The target is a Crp/Fnr family transcriptional regulator from Collinsella.

Target sequence: MSLDPNFFCQYAPCDNQNLLAELVAMASIQQFQKREIILEMGTQQKWFYLLKQGVACSYSLQSDGSEITDCIMAEPGMPVMPSPEFDIPSPTYIEALTDCTLVLLKISDVQNKAQYNPGLATLINRYLSRAWHDHYKTESALRLLPARDRYKWFLEEYPGVIDRVPHSRISSFLGMSPITLSRVRANI

Starting minibinder sequence: MSPELEEAFRRLDEEIRAEAEGLSFDEKYRLFQRKIEEFAAERGISDWEAFEALKEYFRLLRARSR

Structure prediction before any mutation:
């Protein structure tokens, strides 16, 4: 395993070096190709996934079969997870939008260790708290900003992503048609 | 979505939009978060459940306005 222990403190702070080393020992690394399904909706969740490299998304299916993208995951160190609840069937699909490298920890191993390691329990809580703040930001942008300002917000929050992933995923994530996204891009 | 829940979200949406006027984006998202957490607490459900239901309501609104 050639994983830097400081990988685990990129997304949320942790200065417990013994804990970080233990997480490295528990972790495995997996590659996913562009368009590969990382986690299928409705399946039992077994892995806590963290993004080492690449871009992934979370999406659900509407009754008409259309796909609604509710999360784009592009920040190294962040969780690539469908919900804050780890012990339910996945409520969404998780898909690689580029080639991805993910760090994997068995959910059962993490939960067992957290029972006896308050530092790990704290770190998990910090990860969850930050992830859900990002979700609130997204829905706030969708509800409270016009399309032009949603796009500007996206460029600021997701640097370099606009040219790396399908525009249909971006338009879905921003709650606008692909035509509207193209128009907004052309006029900025 | 039940008519009662839809009406509750309609009122919540009106509150959020009214209170969000003039706020910075950071203040808007924190207002949004706080309102959802309050709604969840009042109804005895998790923040995640309330948030996902509200997202469905907003998707319905966007569909109706197109």
């Amino acid at each position: 395993m050639s994983l830097d222990p400081n990988f685990f403190c990129q997304y949320a702070p942790c200065d417990n070096q013994n804990l970080l080393a233990e997480l490295v020992a528990m972790a495995s690394i997996q590659q996913f190709q562009k368009r590969e399904i990382i986690l299928e909706m409705g399946t039992q969740q077994k892995w806590f996934y963290l993004l080492k490299q690449g871009v992934a998304c979370s999406y659900s299916l509407q009754s008409d079969g259309s796909e609604i993208t509710d999360c784009i995951m592009a920040e190294p160190g962040m969780p690539v997870m469908p919900s804050p609840e780890f012990d339910i069937p996945s409520p969404t699909y998780i898909e690689a939008l580029t080639d991805c490298t993910l760090v994997l920890l068995k959910i059962s191993d993490v939960q067992n260790k957290a029972q006896y390691n308050p530092g790990l329990a704290t770190l998990i809580n910090r990860y969850l708290s930050r992830a859900w703040h990002d979700h609130y930001k997204t829905e706030s942008a969708l509800r409270l900003l016009p399309a032009r300002d949603r796009y500007k917000w996206f460029l600021e929050e997701y640097p370099g992503v606009i040219d790396r992933v399908p525009h249909s995923r971006i338009s879905s994530f921003l709650g606008m048609s692909p035509i509207t996204l193209s128009r907004v891009r052309a006029n900025i | 979505m039940s008519p009662e829940l839809e009406e509750a979200f309609r009122r919540l949406d009106e509150e959020i939009r009214a209170e969000a006027e003039g706020l910075s984006f950071d203040e808007k998202y924190r207002l949004f978060q706080r309102k959802i957490e309050e709604f969840a607490a009042e109804r005895g459900i998790s923040d995640w459940e309330a948030f996902e239901a509200l997202k469905e309501y907003f998707r319905l609104l966007r569909a109706r306005s197109r």

All structures and outcomes here are computed predictions, not measurements.

We begin with F25I, in helix 2 of the binder, where the phenylalanine lies against target K137, S140, A141, L145 and W153. At a glance, the substitution seems neutral for predicted binding, and the starting design remains the current lead. Isoleucine reaches only target L145, which suggests that the ring's wider contacts add little in this setting.

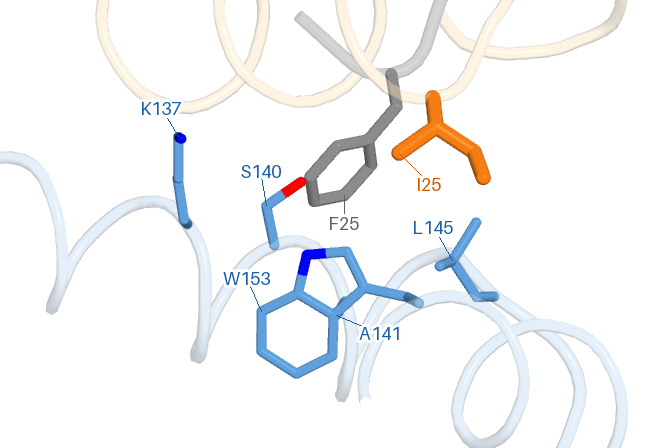
F25I, with the old side chain in gray, the new one in orange, and target K137, S140, A141, L145 and W153 in blue. In every panel, a dashed line is a polar contact in that particular model; the text counts only contacts that most of the models share.

One turn along helix 2, K28H replaces a lysine that rests on target L144. Swap in histidine and the binder is predicted to bind much like the current lead, so lysine stays. H28 still touches target L144 and adds a hydrogen bond to target R143. Nearby, binder I16 trades target L144 for R143, and binder F32 loses target S140. The gains and losses may cancel.

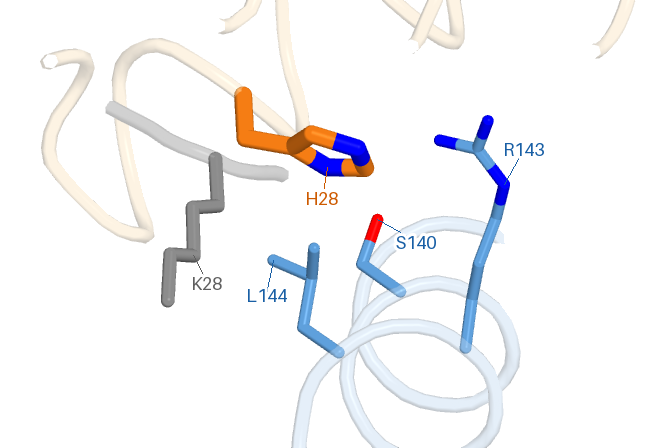
K28H beside target S140, R143 and L144.

K28M puts an uncharged side chain in place of the same lysine against target L144. With this substitution, predicted affinity holds steady, and the current lead is unchanged. Methionine preserves the contact, so packing against this leucine does not appear to need a positive charge.

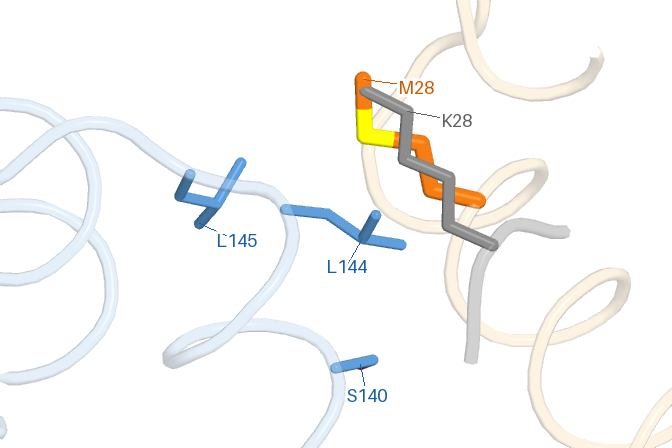
K28M with target S140, L144 and L145.

F32H alters a helix 2 phenylalanine that sits on target Y136, E139 and S140. The substitution seems to hurt predicted binding severely, and it is dropped. The mutant cannot be placed reliably on the target, so its contacts are unknown. A plausible inference is that the smaller, more polar histidine is a poor substitute for a hydrophobic ring in the middle of the interface.

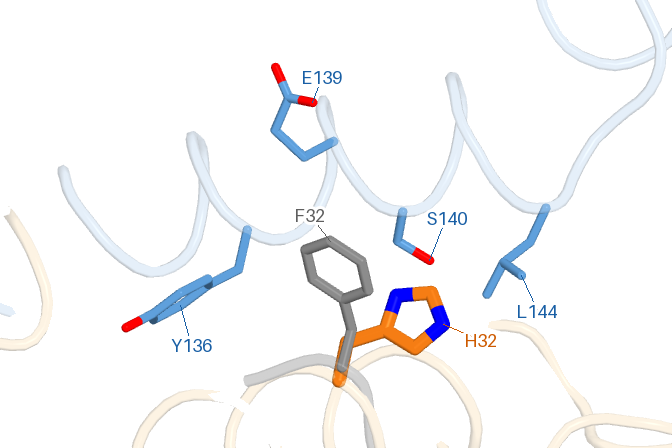
F32H laid onto the earlier design's pose, with target Y136, E139, S140 and L144.

In helix 3, D47Y replaces an aspartate that only grazes target Y136. Put tyrosine here and the design ends up a far weaker binder in the prediction, so aspartate is retained. No dependable binding arrangement emerges, and the faint original contact does not explain so large a loss. There may simply be no room for a bulky ring.

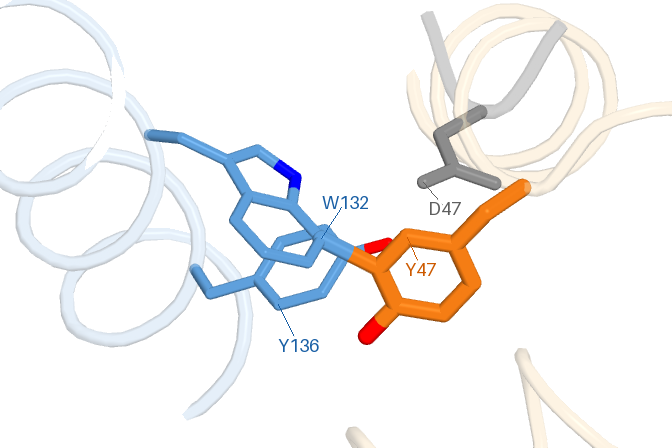
D47Y near target W132 and Y136.

I36T changes a helix 2 isoleucine that leans on target Y136. Through this substitution the modelled affinity rises, and the mutant becomes the current lead. Threonine meets the same tyrosine, so the contacts alone do not account for the gain. It is branched like isoleucine but smaller and more polar, which may fit more comfortably beside that ring.

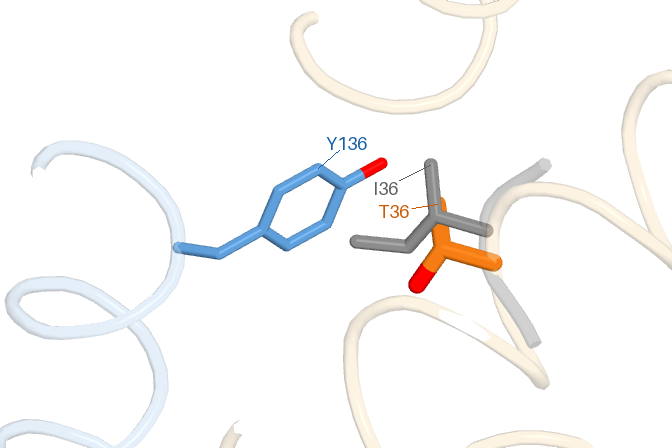
I36T next to target Y136.

R17L, in helix 1, removes an arginine whose positive charge lies close to that of target R143. The predicted effect on binding looks neutral, and the substitution is not adopted. Leucine settles against target R143, exchanging a likely repulsion for packing, but in this background that exchange brings no evident benefit.

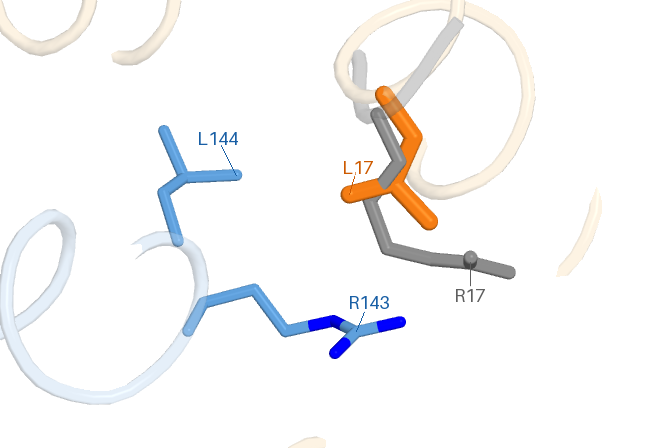
R17L with target R143 and L144.

Near the end of helix 3, R62F replaces an arginine that brushes target L142 and G175. Swap in phenylalanine and the binder is expected to be weaker than the current lead, which keeps its arginine. The ring makes fuller contact with target G175, but glycine offers little surface to bury. Arginine's long, polar side chain may suit this edge of the site better.

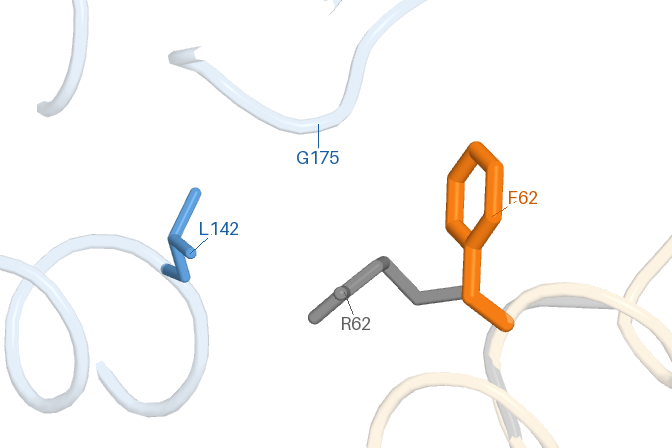
R62F beside target L142 and G175.

Y29P+F58L changes two helices at once. Binder Y29, in helix 2, touches target H133 and K137, while binder F58, in helix 3, touches target R143. With the pair in place, predicted affinity rises, and both substitutions join I36T in the current lead.

P29 lies against target Y136, K137 and S140, and L58 keeps the contact with target R143. Binder R30 now reaches target H133, while binder F25 gives up target K137 and S140. Proline often disrupts helices, but it is better tolerated near their beginnings, and its compact ring may let helix 2 seat more snugly. Neither substitution is tested alone here, so the credit belongs to the pair.

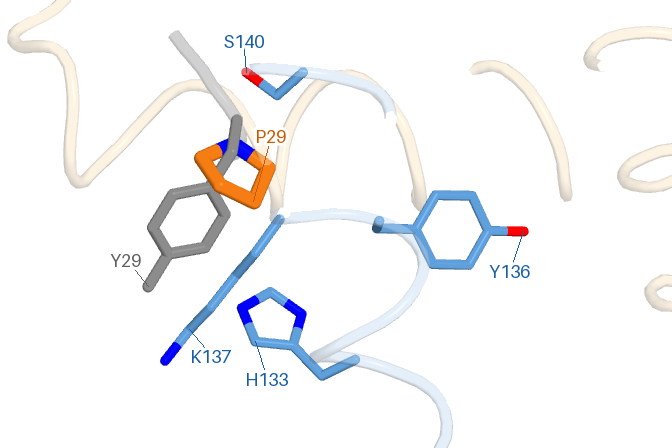
Y29P with target H133, Y136, K137 and S140.

R17K+R62K exchanges two arginines for lysines. Binder R17 is near the like charge of target R143, and binder R62 lightly touches target L142. The pair seems to damage predicted binding badly and is discarded. K17 remains close to target R143, and K62 now approaches target R150. This added meeting of positive charges may contribute, although the two effects cannot be separated. Conserving charge does not guarantee a mild result.

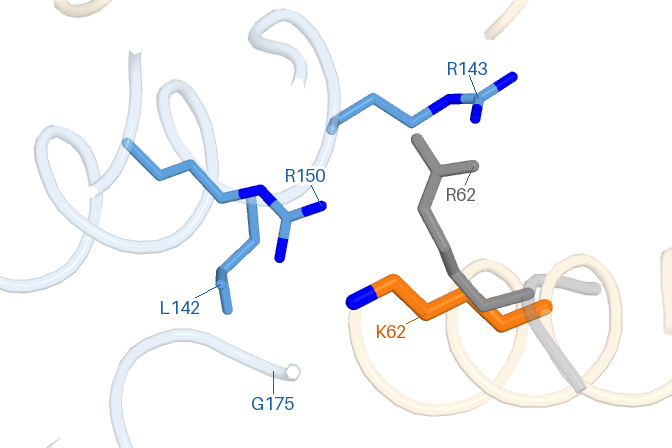
R62K among target L142, R143, R150 and G175.

Q33E concerns a helix 2 glutamine that hydrogen-bonds to target H133 and rests against target Y136. Bring in glutamate and the mutant is predicted to bind about as well as the current lead, so glutamine stays. Both contacts survive, suggesting that shape and hydrogen bonding matter more here than charge.

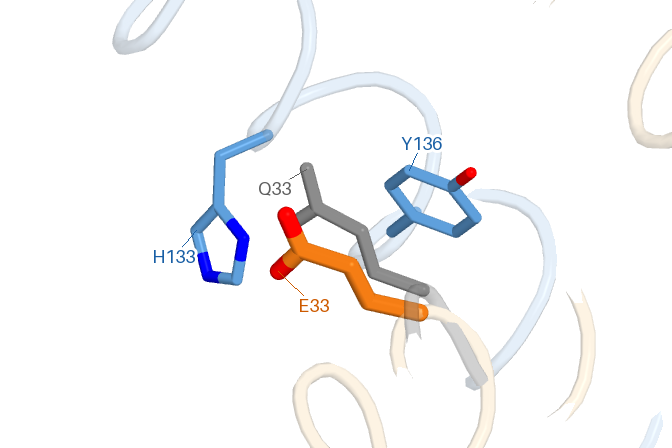
Q33E with target H133 and Y136.

Also in helix 2, F25Y+R30Y replaces a phenylalanine lying on target L145 and W153 and an arginine that touches and hydrogen-bonds to target H133. Under these substitutions the computed affinity holds steady, and neither is carried forward. Y25 keeps its packing and adds a hydrogen bond to target W153, while Y30 stays against target H133 but loses its hydrogen bond. The changes may offset one another, or each may matter little.

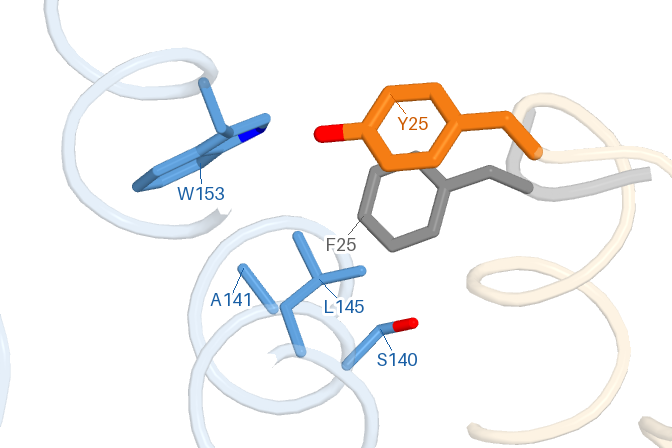
F25Y with target S140, A141, L145 and W153.

R17L now returns on a binder carrying Y29P+F58L as well as I36T, with the arginine still close to the positive charge of target R143. This time the substitution seems to help predicted binding, and it enters the current lead. Leucine again lies along target R143, while binder F32 loses contact with target E139. Relief of repulsion is a likely contributor, but the same local exchange was neutral earlier. Its value apparently depends on the surrounding residues, perhaps because Y29P+F58L alters how the helices sit.

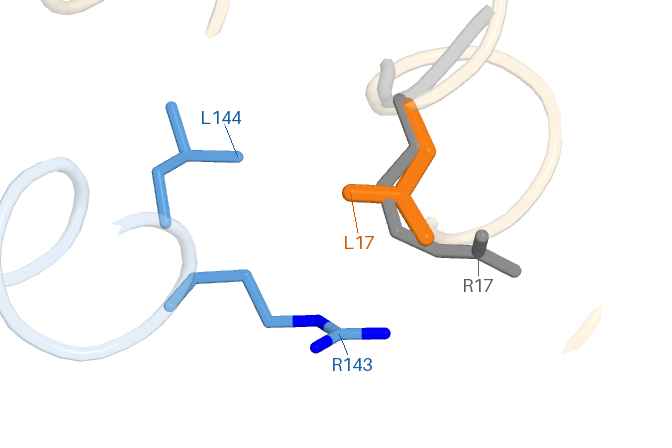
R17L alongside target R143 and L144.

F25L+K28E modifies the start of helix 2, where binder F25 covers target A141, L145 and W153 and binder K28 meets target L144. Swap in both and the design ends up a much weaker predicted binder, so the current lead stands.

The binder shifts on the target: L25 has no stable partner, and E28 only skims target H133. Binder L17 leaves target R143, and binder P29 moves from target Y136 and K137 to H133. Both substituted positions tolerated other residues in earlier backgrounds, so the cause could be the smaller side chain, the charge reversal or their combination.

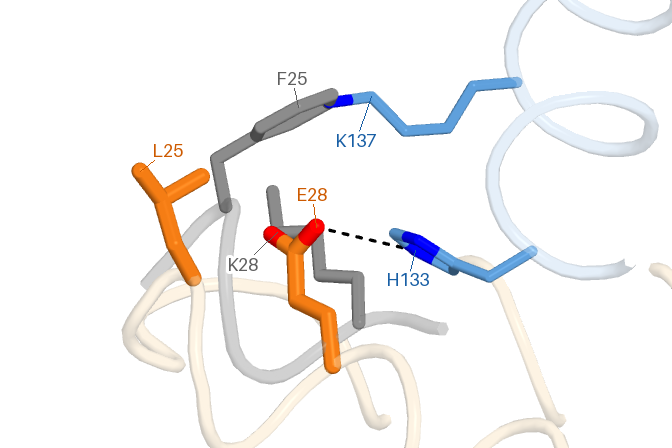
F25L+K28E, with the old binder laid onto the new pose, near target H133 and K137.

P29F replaces the helix 2 proline that nestles against target Y136, K137 and S140. Through this one substitution, modelled affinity falls sharply, and proline is kept. Phenylalanine touches target H133, Y136 and K137, and binder I16 and A20 gain contact with target L144. However, binder R30, F32 and W48 lose target H133, R143 and E85, respectively. The large ring probably changes the seating of the whole binder. This supports a role for proline in the current lead, though it says nothing about F58L alone.

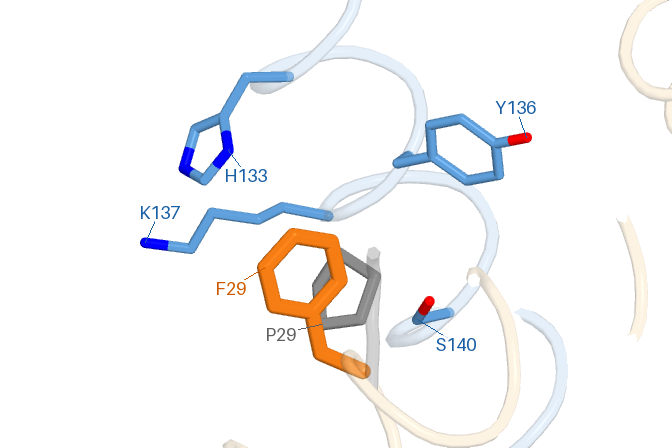
P29F with target H133, Y136, K137 and S140.

D13E+L17S changes two helix 1 residues that share target R143: the aspartate forms a salt bridge with it, and the leucine lies against it. The pair appears to hurt predicted binding greatly and is set aside. E13 keeps the salt bridge and adds packing, while S17 hydrogen-bonds to the same arginine. These reasonable-looking contacts do not explain the loss. Serine may give up useful nonpolar cover, or the longer glutamate may distort the geometry.

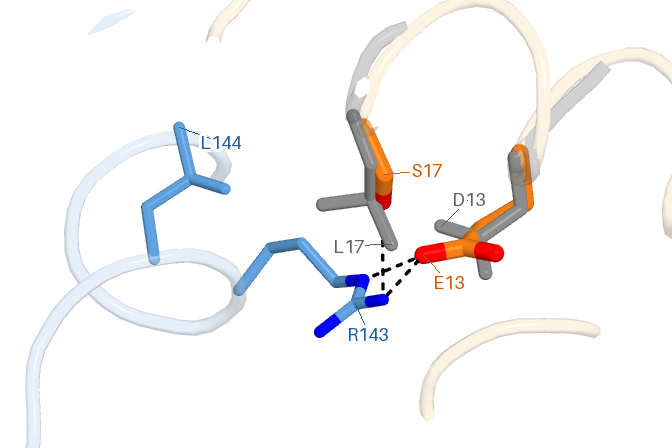
D13E+L17S beside target R143 and L144.

The best design overall is therefore R17L+Y29P+I36T+F58L. It is predicted to bind far better than the starting design, and its interface is modelled with confidence.

Final sequence: MSPELEEAFRRLDEEILAEAEGLSFDEKPRLFQRKTEEFAAERGISDWEAFEALKEYLRLLRARSR

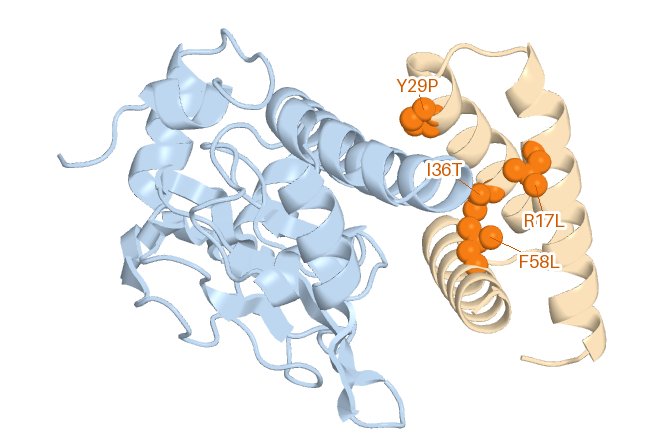
The final complex, with the target in pale blue, the binder in pale orange, and side chains that differ from the start as orange spheres.

What this target wants, according to the predictions, is close packing along its helical stretch from W132 to L144. Binder F32 covers target S140, R143 and L144, and binder F51 covers target W132, H135, Y136 and E139. Binder W48 extends the interface from target W132 to the loop between S83 and P91. The predictions favor a hydrophobic ring at binder position 32, while the roles of W48 and F51 rest on modelled contacts alone. Around target Y136 they favor compact binder residues, proline at 29 and threonine at 36, with glutamine or glutamate at 33 to hydrogen-bond to target H133.

At target R143, the favored binder combination is aspartate at 13 for a salt bridge and leucine at 17 for packing, with the leucine helping only once Y29P+F58L is present. Binder K55 adds a salt bridge to target D70, though that position is untested. Binder positions 25 and 28, facing target L145 and L144, accept some variety among side chains that maintain the packing, and arginine is the best residue tried at binder position 62.

The predictions argue against histidine at binder position 32, tyrosine at 47, and phenylalanine at 29 or 62. They also disfavor R17K+R62K, F25L+K28E and D13E+L17S as pairs, without showing which member of each is responsible.